The starting design was a helical minibinder of 94 residues, set against a DUF3168 domain-containing protein from Rhodospirillaceae.

Target sequence: MSSAAVSALVLAQLDAAWTLTPVRRPNADFDPGGRPFVEVAFPGADVQRGAIGDASNPLWDEAGAFMCHVFVPANTGDAVARQLADALGDLFLRWDAPLGLTIWRRLASQEGARTVQGRPWYGVSFGLTYQFHTIG

Starting binder sequence: SSRLEREARRRLEEFRRAESAEEQRRRLRELMRAILRAQRAGEYDEAEETLYEAIEAVMFGEFREVRSELMRQLFRQLMELRREKREALEAAAQ

Every complex described here was modeled, and every binding outcome was predicted from those models rather than measured.

The binder laid helices 3 and 4 across the target's strands and neighboring loops. On helix 3, E49 formed a salt bridge with target R105, Y52 lay against target R105, L107 and T129, and E56 hydrogen-bonded to the backbone of target A108. Binder M59 covered target P43, M67 and G127, while F60 met target M67, Q110, S125 and F126.

On helix 4, M71 rested on target P43 and G44, and F75 covered target A63, G64, A65 and T129. Binder R72, R76 and M79 gathered around target D46, and binder L78 and R82 leaned on target W104. This design was the first running best.

## Design 1

The edits were R to E at position 67, F to T at position 75, and R to F at position 82. Predicted binding was greatly reduced.

The binder could no longer be placed reliably, so its new contacts were unknown. Small, polar threonine may have been a poor cover for the target's alanine and glycine patch under binder F75, but the other edits could have contributed.

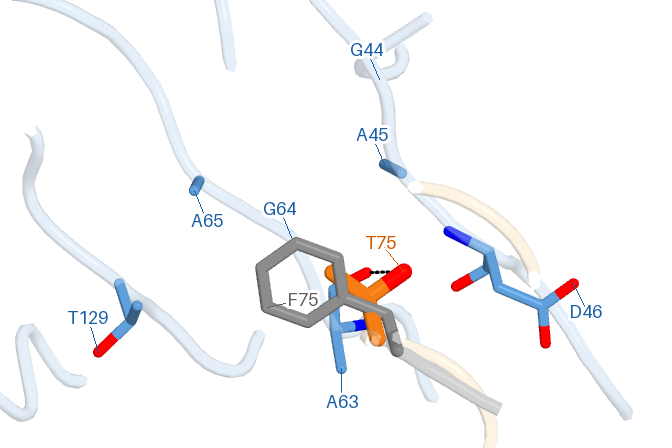
F to T at position 75 near target A63, G64, A65 and T129, with the old side chain gray, the new one orange and target residues blue. Throughout, dashed lines are the polar contacts of just the one model drawn; the discussion ignores those that don't recur across predictions.

## Design 2

Y to W at position 52 was combined with R to L at position 72 and R to Q at position 82. This sharply reduced predicted binding relative to the start.

Again the model gave no dependable arrangement. Tryptophan may have been too bulky beside target R105 and L107, and leucine removed a positive charge near target D46, but neither explanation could be checked.

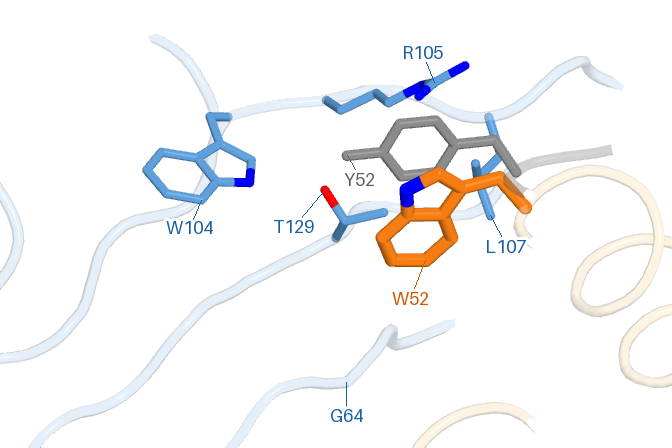
Y to W at position 52, beside target W104, R105, L107 and T129.

## Design 3

With E to H at position 49, F to M at position 60, and L to F at position 78, predicted binding was greatly reduced.

Binder H49 lost the salt bridge to target R105, and binder M60 no longer reached target M67. Binder F78 still met target W104. The lost charge pair and aromatic ring plausibly outweighed new contacts elsewhere, including a hydrogen bond from binder S68 to the backbone of target M1.

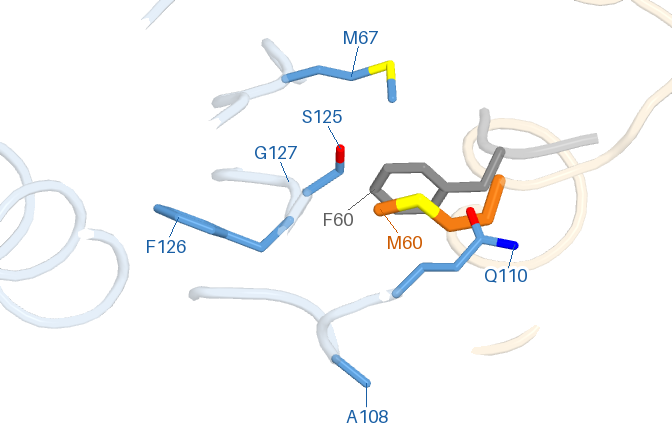
F to M at position 60, with target M67, Q110, S125 and F126.

## Design 4

This design carried Y to F at position 52, F to Y at position 60, and R to K at position 82. Predicted binding was reduced.

Binder F52 and K82 kept their predecessors' partners. Binder Y60 gained hydrogen bonds to the backbone of target A108 and G127 but left target S125 and F126. Binder M59 shifted from target P43 and G127 toward A65, and binder M71 also lost target P43. These mixed changes pointed to no single cause.

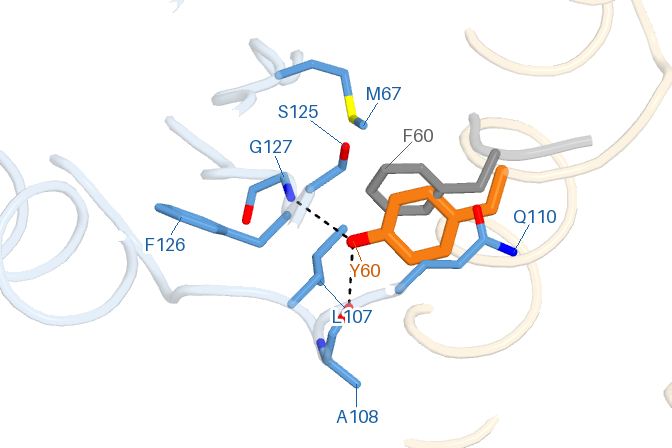
F to Y at position 60, among target M67, A108, Q110 and G127.

## Design 5

F to W at position 75 and R to M at position 76 together reduced predicted binding by a large margin.

No trustworthy complex emerged. Methionine could not reproduce the salt bridge from binder R76 to target D46, and tryptophan may have been too large to sit over target A63 and G64.

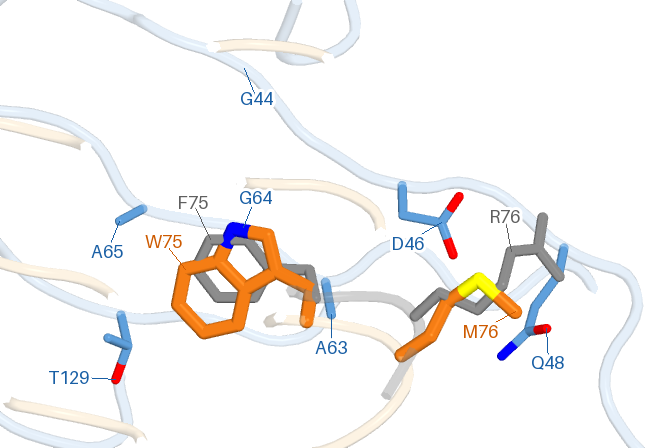
F to W at position 75 and R to M at position 76, near target D46, A63, G64 and A65.

## Design 6

The edits were F to L at position 60 and F to M at position 75. Predicted binding was reduced, leaving the start as the running best.

Binder L60 held target Q110 and S125 but lost M67 and F126. Binder M75 held target A63 and G64 but lost A65 and T129. Thinner packing at position 60 was one possible cause, though the two edits could not be separated.

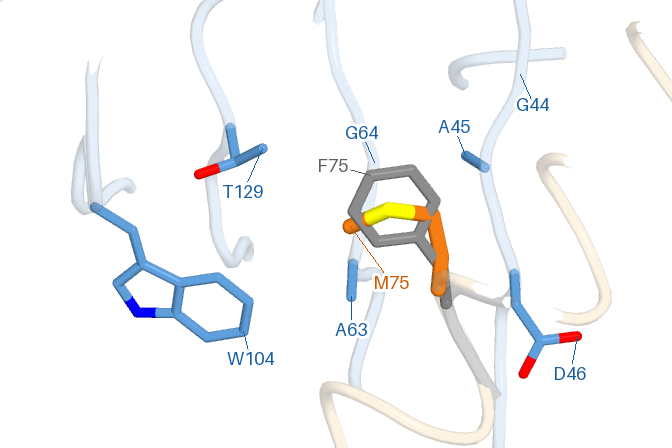
F to M at position 75, with target A63, G64 and T129.

## Design 7

After E to Q at position 49 and R to K at position 82, predicted binding was essentially unchanged. Neither edit was kept.

Binder Q49 replaced the salt bridge to target R105 with a hydrogen bond, and binder K82 lay against target W104 as arginine had. Both sites apparently tolerated a similar side chain that preserved the contact.

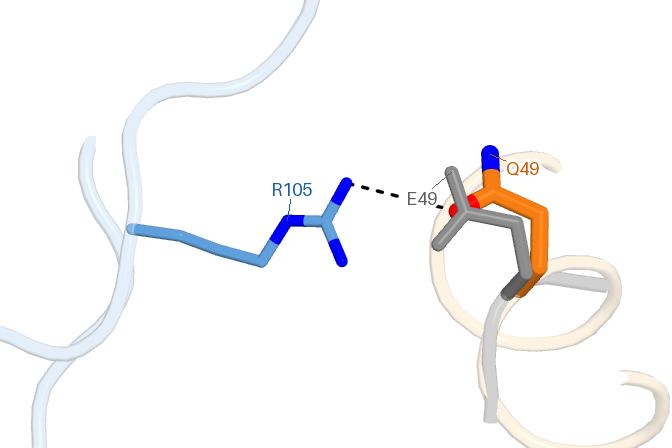
E to Q at position 49, beside target R105.

## Design 8

Here E to N at position 49 joined L to F at position 78 and R to S at position 82. The result was reduced predicted binding.

Binder N49 only grazed target R105, and binder Y52 lost target T129. Target W104 kept its contact with binder position 78, but binder S82 found no lasting partner. Set beside design 7, this suggested that side-chain length mattered at position 49, position 82 or both.

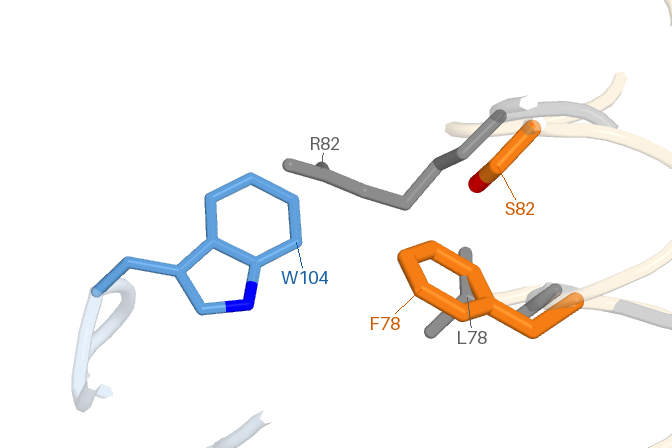
L to F at position 78 and R to S at position 82, with target W104.

## Design 9

M to F at position 59 was paired with R to P at position 76, and predicted binding was reduced.

Binder F59 added contacts with target A65 and L107, but binder M71 came away from target P43 and G44, and binder F75 from target A65. Proline gave up the salt bridge to target D46 and, lacking a backbone amide hydrogen, may also have disturbed helix 4.

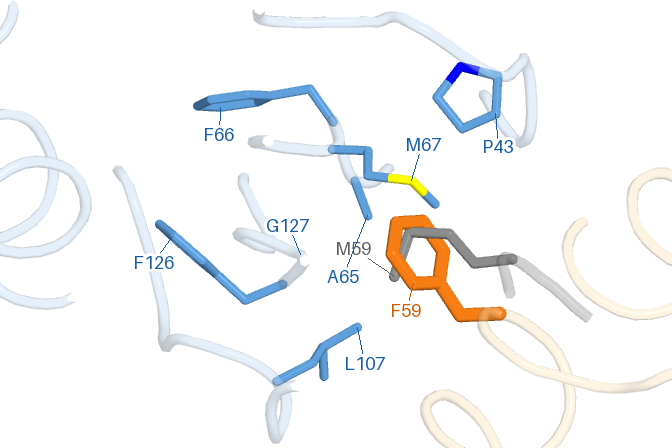
M to F at position 59, among target P43, A65, M67 and L107.

## Design 10

The edits were M to E at position 32 and M to R at position 79. Predicted binding was improved, and both were carried forward in a new running best.

Binder M79 had rested against target D46, Q48, D61 and A63, a largely polar, acidic group. Arginine added a salt bridge to target D46 and hydrogen bonds to that residue's backbone and to target Q48. This better chemical match probably explained the gain. Position 32, on helix 2, had no stable contact with the target before or after, although an indirect effect remained possible.

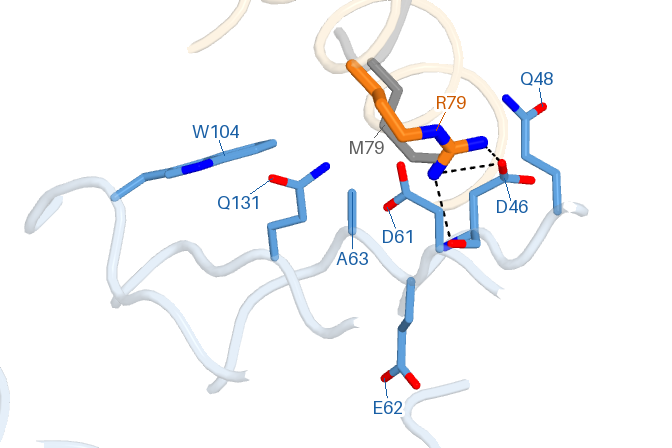
M to R at position 79, among target D46, Q48, D61 and A63.

## Design 11

The new running best received Y to L at position 52, I to F at position 55, and R to A at position 76. Predicted binding was greatly reduced.

The binder's placement became uncertain. Losing the ring against target R105 and L107, or the salt bridge to target D46, could have been responsible. So could the added bulk at position 55, where isoleucine had only brushed target L107.

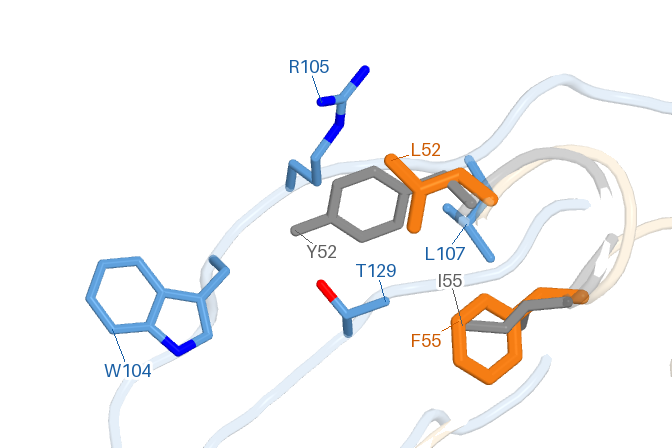
Y to L at position 52 and I to F at position 55, near target R105, L107 and T129.

## Design 12

Combining M to F at position 59 with F to T at position 75 strongly reduced predicted binding.

Binder F59 spread onto target A65 and F66, while binder M71 again lost target P43 and G44. Binder T75 hydrogen-bonded to the backbone of target A63 but offered less nonpolar surface. New hydrogen bonds here and elsewhere apparently failed to compensate for the disturbed packing.

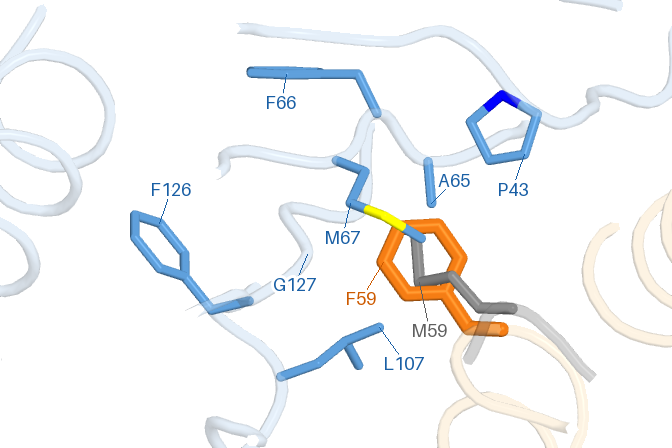
M to F at position 59, with target P43, A65, F66 and M67.

## Design 13

This design carried I to L at position 55, F to Y at position 60, and F to L at position 75. Predicted binding was greatly improved over design 10, and all three edits entered the running best.

Binder L55 settled against target L107, which isoleucine had scarcely reached. Binder Y60 kept its ring against target M67, Q110 and F126 and hydrogen-bonded to the backbone of target A108 and G127, a natural role for its hydroxyl. Binder L75 stayed on target A63 and G64, exchanging target A65 and T129 for A45. Binder R79 also gained contact with target W104 and a hydrogen bond to the backbone of target D61.

No edit could be credited alone. Tyrosine had made the same hydrogen bonds in design 4, where predicted binding was reduced, so the accompanying edits seemed to matter.

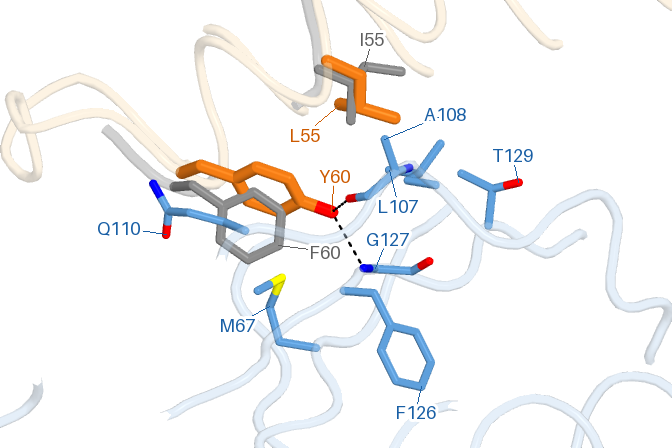
F to Y at position 60 and I to L at position 55, with target M67, L107, A108 and G127.

## Design 14

The edits were Y to F at position 60, R to V at position 79, and R to A at position 82. Against design 13, predicted binding was sharply reduced.

Binder F60 still packed but lost tyrosine's hydrogen bonds. Binder V79 merely skimmed target A63, giving up the salt bridges to target D46 and D61 and the hydrogen bond to target Q48. Target W104 lost its contacts with binder positions 78, 79 and 82. Several of these losses probably added together.

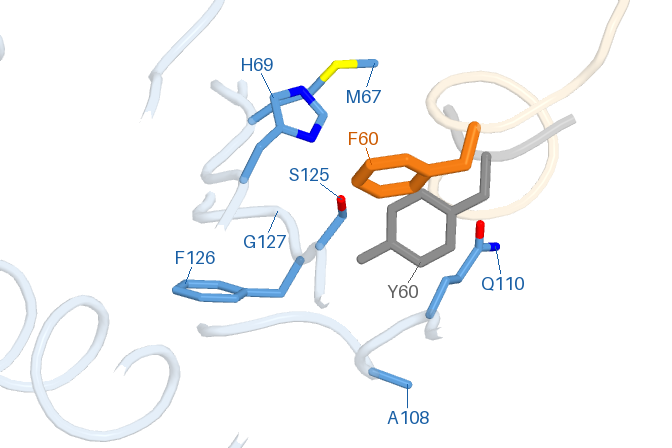
Y to F at position 60, near target M67, A108, F126 and G127.

## Design 15

With M to Y at position 59 and R to Y at position 82, predicted binding was greatly reduced.

Binder Y59 hydrogen-bonded to the backbone of target F66 and M67, and binder Y82 stayed on target W104. However, binder L55 lost target L107, and binder M71 lost target P43 and G44. As in designs 9 and 12, a ring at position 59 seemed to gain contacts at its neighbors' expense.

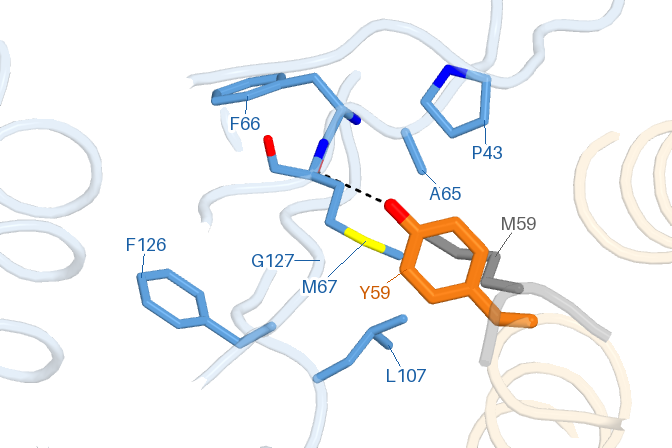
M to Y at position 59, among target P43, F66, M67 and L107.

## Design 16

Y to W at position 60 came with L to Y at position 75. The pair reduced predicted binding by a wide margin.

Binder W60 packed broadly but lacked the hydrogen bonds to target A108 and G127. Binder Y75 gained one to the backbone of target G64 while leaving target A45. Binder L55 lost target L107 and binder R79 lost target W104, suggesting that the larger rings had shifted how the helices sat.

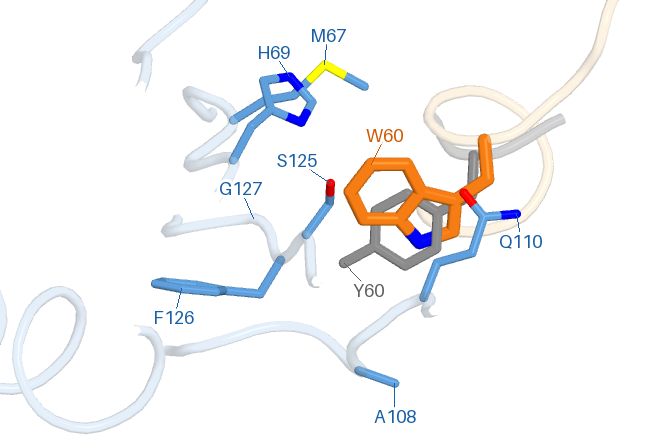
Y to W at position 60, with target M67, Q110, S125 and F126.

## The overall best

Design 13 finished as the best, with predicted binding greatly improved over the start and a confidently modeled interface. It carried M to E at position 32, I to L at position 55, F to Y at position 60, F to L at position 75, and M to R at position 79.

Final binder sequence: SSRLEREARRRLEEFRRAESAEEQRRRLRELERAILRAQRAGEYDEAEETLYEALEAVMYGEFREVRSELMRQLLRQLRELRREKREALEAAAQ

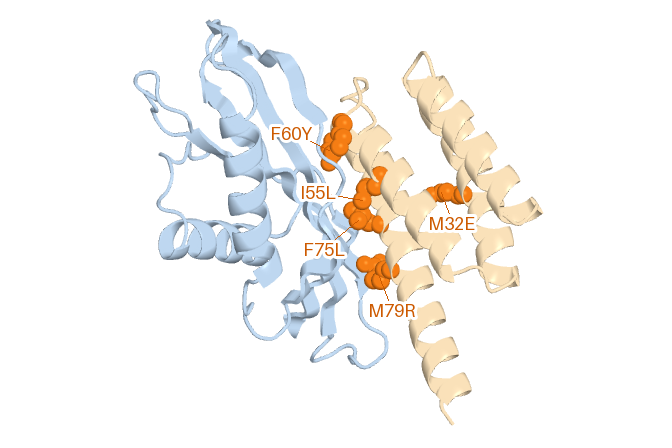
The whole final complex, with the target pale blue, the binder pale orange and side chains that differ from the start as orange spheres.

## What the predictions favored

Because edits always came in groups, each preference was an inference. On binder helix 3, the predictions favored a polar side chain at position 49 long enough to reach target R105, such as glutamate or glutamine. Binder Y52, L55 and E56 surrounded target L107, with flexible methionine at position 59. Tyrosine at position 60 combined ring packing with hydrogen bonds to the target backbone, and was favored alongside leucines at positions 55 and 75.

On binder helix 4, they favored M71 against target P43 and G44, and a moderately sized hydrophobic residue at position 75 over target A45, A63 and G64. Arginines at positions 72, 76 and 79 suited the acidic region around target D46, with binder R79 also reaching target Q48 and D61. Binder L78 and a long arginine or lysine at position 82 covered target W104.

The predictions disfavored designs with a ring at position 59, with threonine, tyrosine or tryptophan at position 75, or with methionine, leucine or tryptophan at position 60. They also disfavored designs that replaced binder Y52 or R76, or put short side chains at positions 49, 79 or 82. Extra contacts at one position seemed to help only when the surrounding interface stayed seated.